The starting design is an antibody Fv that grips bacterial uracil phosphoribosyltransferase around its N-terminus and a nearby loop.

Target sequence: MKKLIVTRHPALVEYLRQLDLVDSSAEVVTHATPDKVAGRHVYGVLPHHLSCLCTAYTEVPLLLPVELRGHELTLAQVEQYAQPVQTYTVQIII

Starting design: VH: QVQLQQSGAEVMKPGASVKISCKGTGYISLFGDTEWVKQRPGHGLERIGEILIVVGAANYNEKFRGKATFTADKSSKTAYMQLSSLTSEDSAVYYCAREASSHEYLAYWGQGTSVTVSS VL: DVLMTQTPLSLPVSLGDQASISCRSSQSLVDSSGNTYLEWYLQKPGQSPKLLIYKVSDRFSGVPDRFSGSGSGTDFTLKISRVEAEDLGVYYCFQDFTTSKTFGGGTKLEIK

In silico complex, binder last:
Amino acid sequence: MKKLIVTRHPALVEYLRQLDLVDSSAEVVTHATPDKVAGRHVYGVLPHHLSCLCTAYTEVPLLLPVELRGHELTLAQVEQYAQPVQTYTVQIII
Amino acid sequence: QVQLQQSGAEVMKPGASVKISCKGTGYISLFGDTEWVKQRPGHGLERIGEILIVVGAANYNEKFRGKATFTADKSSKTAYMQLSSLTSEDSAVYYCAREASSHEYLAYWGQGTSVTVSS
Amino acid sequence: DVLMTQTPLSLPVSLGDQASISCRSSQSLVDSSGNTYLEWYLQKPGQSPKLLIYKVSDRFSGVPDRFSGSGSGTDFTLKISRVEAEDLGVYYCFQDFTTSKTFGGGTKLEIK
Repeated sequence: MKKLIVTRHPALVEYLRQLDLVDSSAEVVTHATPDKVAGRHVYGVLPHHLSCLCTAYTEVPLLLPVELRGHELTLAQVEQYAQPVQTYTVQIII
Repeated sequence: QVQLQQSGAEVMKPGASVKISCKGTGYISLFGDTEWVKQRPGHGLERIGEILIVVGAANYNEKFRGKATFTADKSSKTAYMQLSSLTSEDSAVYYCAREASSHEYLAYWGQGTSVTVSS
Repeated sequence: DVLMTQTPLSLPVSLGDQASISCRSSQSLVDSSGNTYLEWYLQKPGQSPKLLIYKVSDRFSGVPDRFSGSGSGTDFTLKISRVEAEDLGVYYCFQDFTTSKTFGGGTKLEIK
């Protein structure tokens, strides 16, 4: 169980499946915790103090217009406003 | 068709190092883990560790920390494993195996690379 | 590390017999969503391992329906309803629940 999706948008889960990055059994959470993300490949948007715990962190940024913020998105809206997928390793530098 | 092609058999002396390659051909995603597996003659399968080629992130079974080192070439979809300070206990067949992009199971296996360490 | 214990170590059968292979894990392989991360692989003589079963009971593409997986938590079984010559080899269970991912010791299926 390596892959974890962190999102509040069910349509983003479907989008990731269309990209063939995850399958239907990938765990989905709406709120990330250190225990959930540590050592996993996370797909979503995380603050640095959580993304640094991941083995790999894949961001699917959504540049939503103001009128769509806080609303449930359709797949078409995710496709329209999603930015290119980027994968990172994140490290704390003291 | 997705295939994993491993480098050829190696005959090595104790104390040497060897580097094994595992090249993915066909449609193969960078987002699947590449696992390395050891099998000594007459023994079962033993997992060495994994590398995610897209970022070069490696995770090792603690038993093999310091023995095995993983690297990758993203452009050629090739994973590498280097074994250092070889002993007779390193004589084995080494497999690479790969997840399908969306699935976390080992869908693709290389043909194996035999390493023989002889005094 | 999760210890995976397979029994028996060797299973002699006649062609057409039912075969049953046990795998036990030292801890539960179930996540908070109820997914169980247990897989079965077959290594035929002189060949690389091949995936048979994932998520306890899901057959990989091309695997005949005479192969079935079952179990829960820590106790898992692979069954072959009617053994054919092509089924001979060593069967391994594998846990992908923890980051340390581990194989069982193997069960050799062979003709009497």

Binder residues are marked HC (heavy chain) or LC (light chain) and numbered sequentially along each; unmarked residues belong to the target. HC D33 and HC E50 form salt bridges with K2, CDR-H3 runs alongside D20 to D23, and CDR-L1 meets S25 and E27. All structures and outcomes here are computed, not measured. Each variant is compared with the best design so far, the template.

## Variant 1: HC 52 and 55

Problem: What does HC L52→S/V55→L do in CDR-H2?

Solution: Predicted affinity is much lower. HC L52 only grazes H41 and A56, while HC V55 rests against T87 and T89. The variant cannot be placed reliably, and either mutation could be responsible.

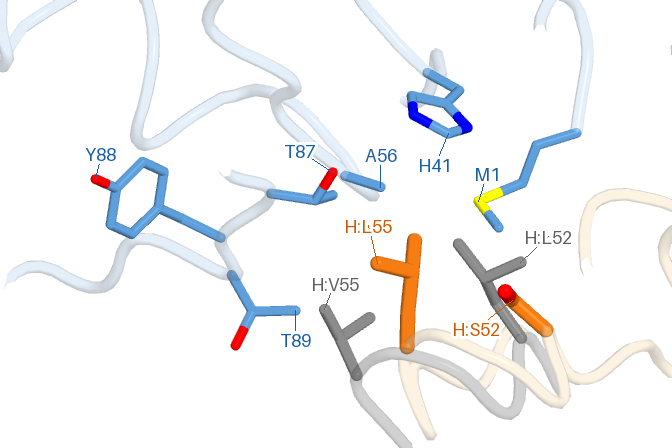
HC L52→S/V55→L near H41, A56, T87 and T89, with old side chains gray, new ones orange and target residues blue. Only one of the repeated predictions is pictured each time, with dashes for its possible hydrogen bonds; the description keeps to bonds found in a majority of the models.

## Variant 2: HC 31

Problem: How does CDR-H1 take HC F31→I?

Solution: The modelled interface deteriorates. The phenylalanine lies against L21, and isoleucine leaves the pose uncertain. Being hydrophobic is apparently not enough here.

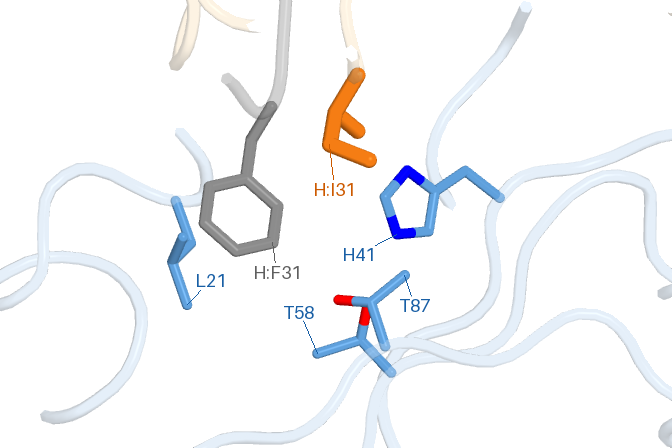
HC F31→I near L21 and H41.

## Variant 3: LC 101

Problem: Does LC K101→R in CDR-L3 matter?

Solution: The score is essentially unchanged. Both side chains put a positive charge near K2, so any repulsion presumably remains. The template stays.

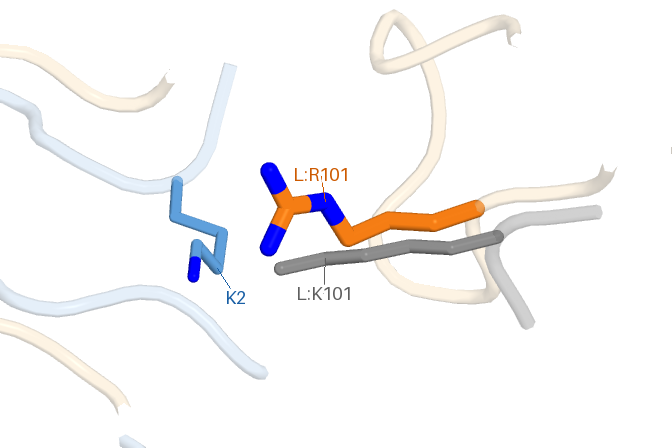
LC K101→R beside K2.

## Variant 4: HC 57 and 102

Problem: What follows from HC A57→L/S102→I?

Solution: The pair is predicted to weaken binding sharply. HC A57 touches T55, and HC S102 nestles against D20, V22 and D23, hydrogen-bonding to D20. No dependable pose emerges, possibly because larger side chains crowd these spots.

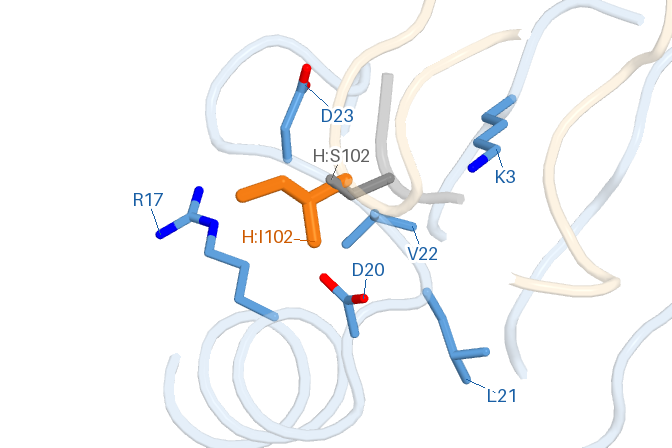
HC S102→I beside D20, V22 and D23.

## Variant 5: HC 52 and LC 32

Problem: How does HC L52→R/LC S32→D fare?

Solution: It is far inferior by the score, with no trustworthy pose. LC S32 hydrogen-bonds to E27 and K36, and aspartate might repel E27. Arginine also adds charge near H41 and A56, so the cause is unresolved.

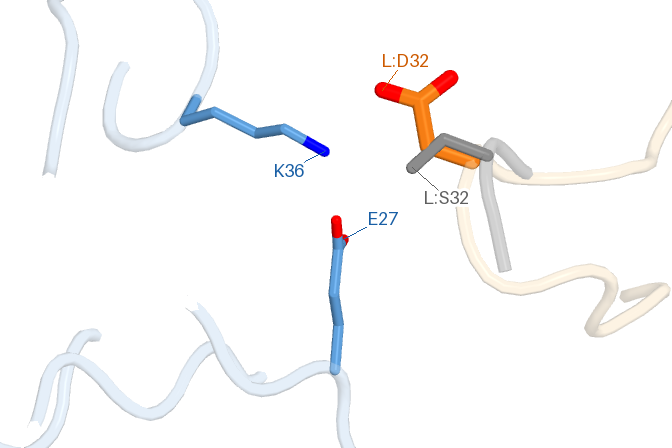
LC S32→D near E27 and K36, laid onto the earlier design's pose.

## Variant 6: HC 31 and 33

Problem: What about HC F31→L/D33→H in CDR-H1?

Solution: Predicted affinity is lower, and the pose is uncertain. Leucine replaces the ring against L21, while histidine removes an acid paired with K2. Either could contribute.

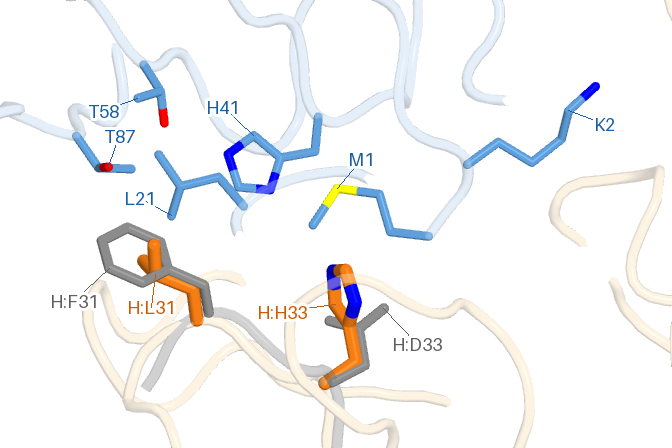
HC F31→L/D33→H near L21 and K2.

## Variant 7: HC 102

Problem: What happens with HC S102→G in CDR-H3?

Solution: The modelled interface improves. Serine's packing and side-chain hydrogen bond disappear, as does a bond from HC S101 to K3. However, glycine bonds backbone to backbone with both D20 and D23, where serine did so only with D23. Its flexibility probably lets the main chains fit together better. This becomes the template.

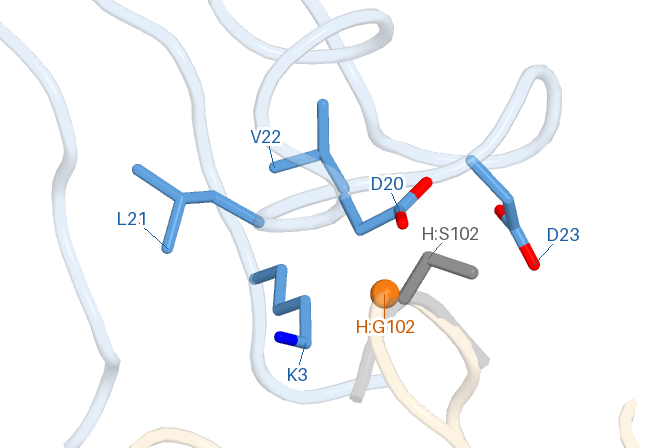
HC S102→G beside D20 and D23.

## Variant 8: HC 102 and LC 37

Problem: What is the effect of HC G102→T/LC Y37→F?

Solution: Predicted affinity falls steeply. Threonine presses on D20 but loses the backbone bond to it. Phenylalanine keeps the M1 contact and reaches S25, while LC N35 loses its bond to the S25 backbone. These lost bonds may explain the drop.

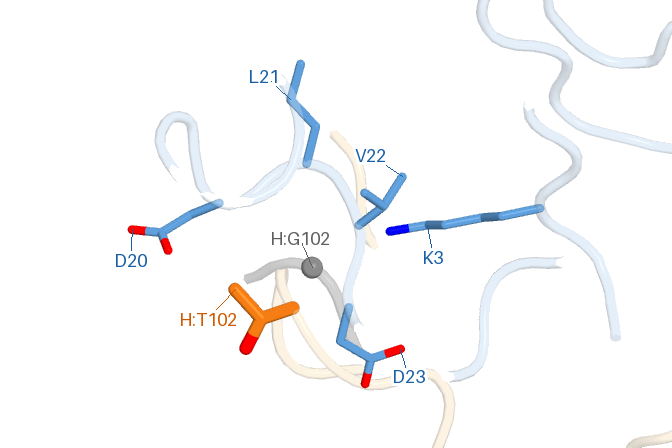
HC G102→T beside D20 and D23.

## Variant 9: LC 33

Problem: Does LC S33→T in CDR-L1 make a difference?

Solution: Predicted affinity holds level. Both residues merely brush E27, so the extra methyl has little to act on. Serine stays.

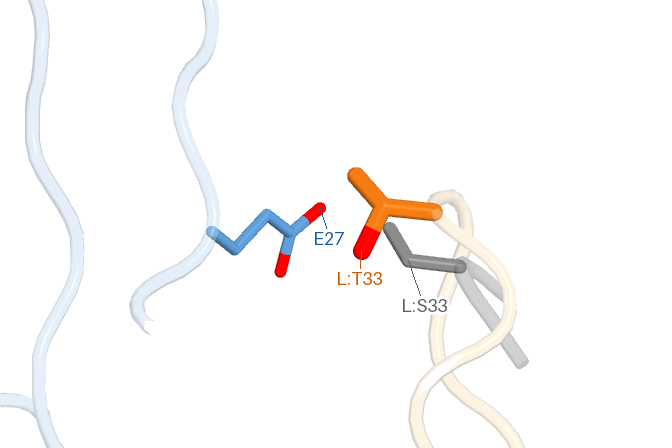
LC S33→T near E27.

## Variant 10: HC 102 and LC 55

Problem: Where does HC G102→W/LC K55→F lead?

Solution: The modelled interface deteriorates badly, and no reliable pose remains. LC K55 hardly touches S25 in this template. Tryptophan at the close backbone contact with D20 and D23 is the likelier culprit, though it is not tested alone.

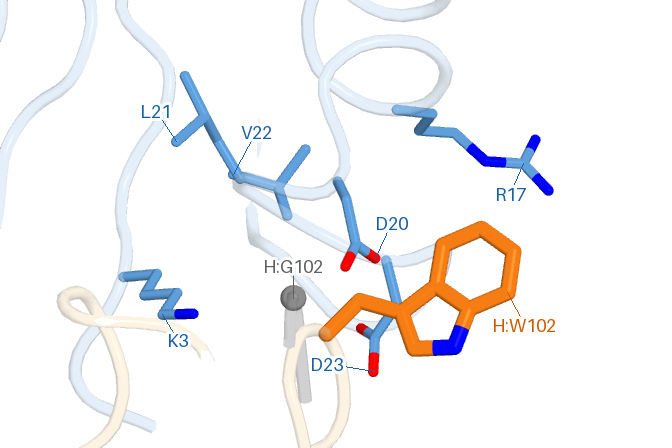
HC G102→W beside D20 and D23.

## Variant 11: HC 31

Problem: How does HC F31→N compare?

Solution: It is about equal by the score. Asparagine still touches L21 and adds hydrogen bonds to the L21 backbone and Y43, perhaps compensating for the lost ring. The template keeps phenylalanine.

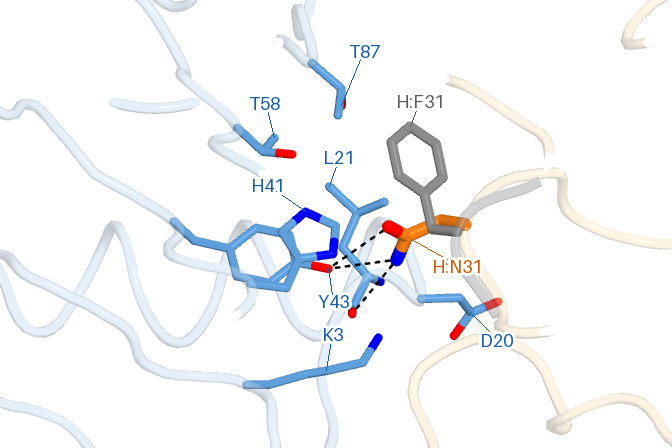
HC F31→N near L21 and Y43.

## Variant 12: HC 102 and LC 32

Problem: What does HC G102→R/LC S32→M bring?

Solution: It is predicted to weaken binding. Arginine keeps both backbone bonds and adds a salt bridge to D20, while methionine, like serine in this template, only skims E27 and K36. HC E104 loses its hold on K2, but the contacts offer no clear explanation.

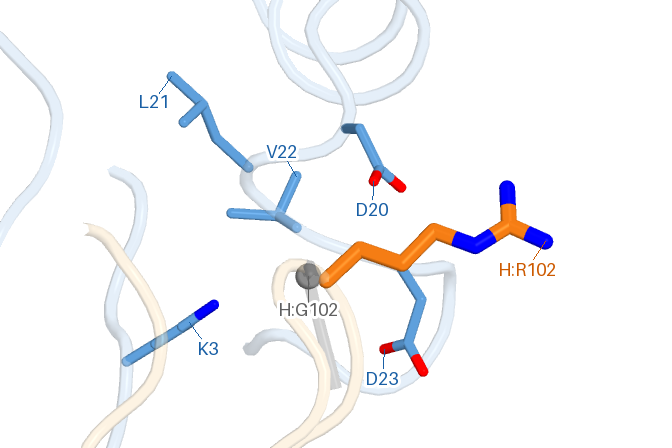
HC G102→R beside D20, V22 and D23.

## Variant 13: LC 31 and 55

Problem: What comes of LC D31→S/K55→L?

Solution: Predicted affinity is higher. Serine keeps the M1 contact and removes a negative charge that sat near E27 in the starting design. Leucine, in CDR-L2, settles against S25, and LC Y37 gains a bond to that residue's backbone. Less repulsion and closer packing may both help, and both mutations enter the template.

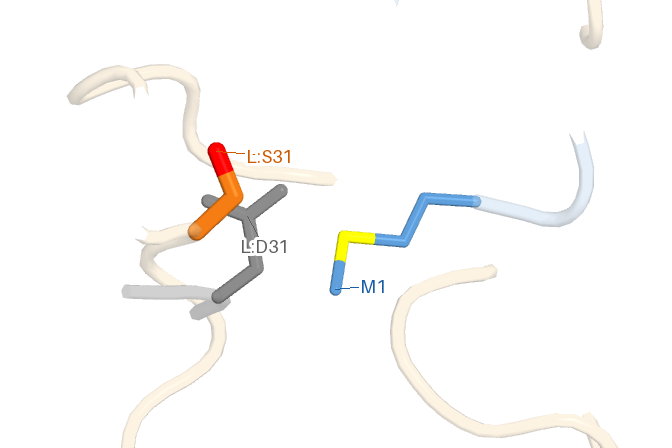
LC D31→S beside M1.

## Variant 14: HC 33 and 102

Problem: How does the template respond to HC D33→E/G102→T?

Solution: The result is far inferior by the score. Glutamate keeps the charge but loses the K2 salt bridge, suggesting that length matters. Threonine again trades the D20 backbone bond for side-chain packing. Either loss could be costly.

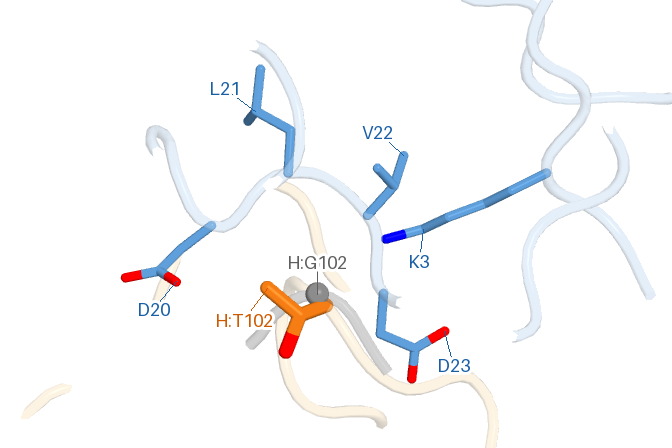
HC G102→T beside D20, L21, V22 and D23.

## Variant 15: HC 102

Problem: What does HC G102→Y do by itself?

Solution: Predicted affinity is far lower, with no convincing pose. This time the loss belongs to one position: the ring probably cannot fit where glycine meets the backbone of D20 and D23.

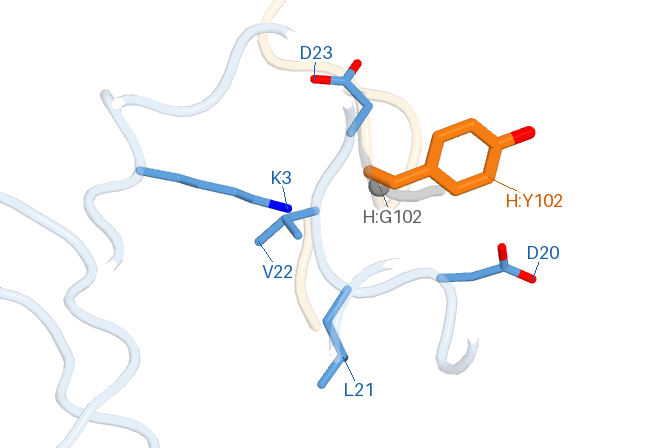
HC G102→Y beside D20 and D23.

## Variant 16: HC 101 and LC 97

Problem: What results from HC S101→R/LC F97→Y?

Solution: The pair is predicted to strengthen binding. Arginine lies against D20, which serine hardly reached; the charges are complementary, though no salt bridge appears. Tyrosine gives up M1 and only grazes K2 and E27. HC D33 and HC E50 lose their K2 salt bridges, with HC D33 now bonding to the M1 backbone. Credit cannot be divided, and both mutations are carried forward.

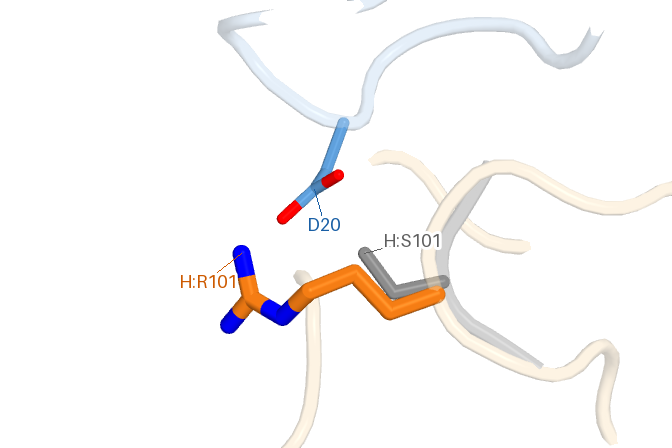
HC S101→R beside D20.

## Variant 17: LC 33 and 97

Problem: What changes with LC S33→Y/Y97→L?

Solution: The modelled interface deteriorates. LC S33 now bonds to the V28 backbone, and tyrosine loses that bond while still touching E27. Leucine makes only faint contact with K2. HC N59 also loses its bonds to G39 and T55, so the cost may be spread across the interface.

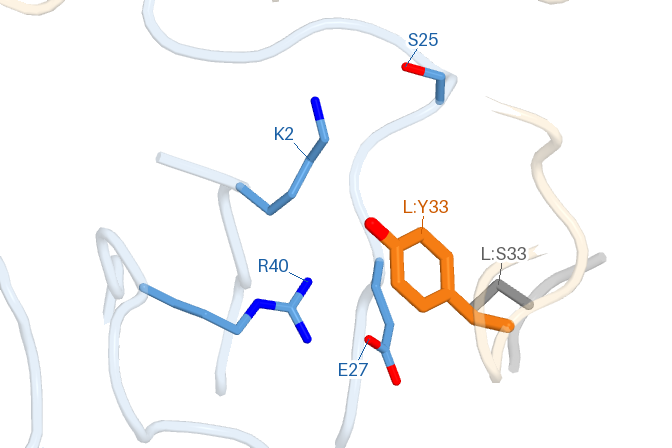
LC S33→Y near S25 and E27, with the old binder laid onto the new pose.

## Variant 18: HC 104 and LC 35

Problem: How does HC E104→D/LC N35→D turn out?

Solution: Predicted affinity drops heavily. HC E104 forms a salt bridge with K2 and bonds to the K3 backbone; the shorter aspartate keeps only a new bridge to K3. At LC 35, aspartate lacks asparagine's hydrogen-bond donor and loses the S25 backbone bond. New salt bridges elsewhere apparently do not compensate.

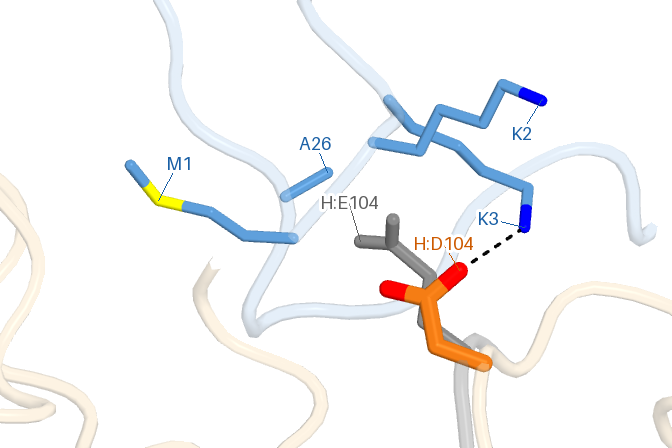
HC E104→D near K2 and K3.

## What the target wants

The best design is variant 16, carrying HC S101→R/S102→G and LC D31→S/K55→L/F97→Y. It has a confidently modelled interface and is far superior to the start by the score.

Final design: VH: QVQLQQSGAEVMKPGASVKISCKGTGYISLFGDTEWVKQRPGHGLERIGEILIVVGAANYNEKFRGKATFTADKSSKTAYMQLSSLTSEDSAVYYCAREARGHEYLAYWGQGTSVTVSS VL: DVLMTQTPLSLPVSLGDQASISCRSSQSLVSSSGNTYLEWYLQKPGQSPKLLIYLVSDRFSGVPDRFSGSGSGTDFTLKISRVEAEDLGVYYCFQDYTTSKTFGGGTKLEIK

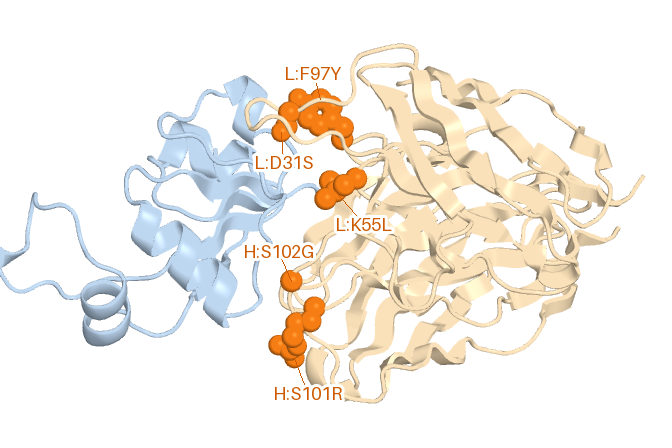
The final complex, with the target pale blue, the binder pale orange and mutated side chains as orange spheres.

The predictions favor glycine at HC 102, pairing with the backbone of D20 and D23, and acids around the target's N-terminus: HC D33 and HC E50 at M1, HC E104 and LC D96 at K2. Along S25 to V28, they favor neutral hydrogen-bonding residues, namely serines at LC 31 to 33, LC N35 and LC Y37. LC L55 against S25 and HC R101 against D20 also suit the model, though each arrived with a second mutation. Facing L21, HC 31 accepts phenylalanine or asparagine, while isoleucine fares worse.

The clearest thing to avoid is bulk at HC 102. On evidence from paired mutations only, the predictions also disfavor adding acids to CDR-L1, changing the length of HC D33 or HC E104, and disturbing the hydrophobic CDR-H2 residues at HC 52, 55 and 57.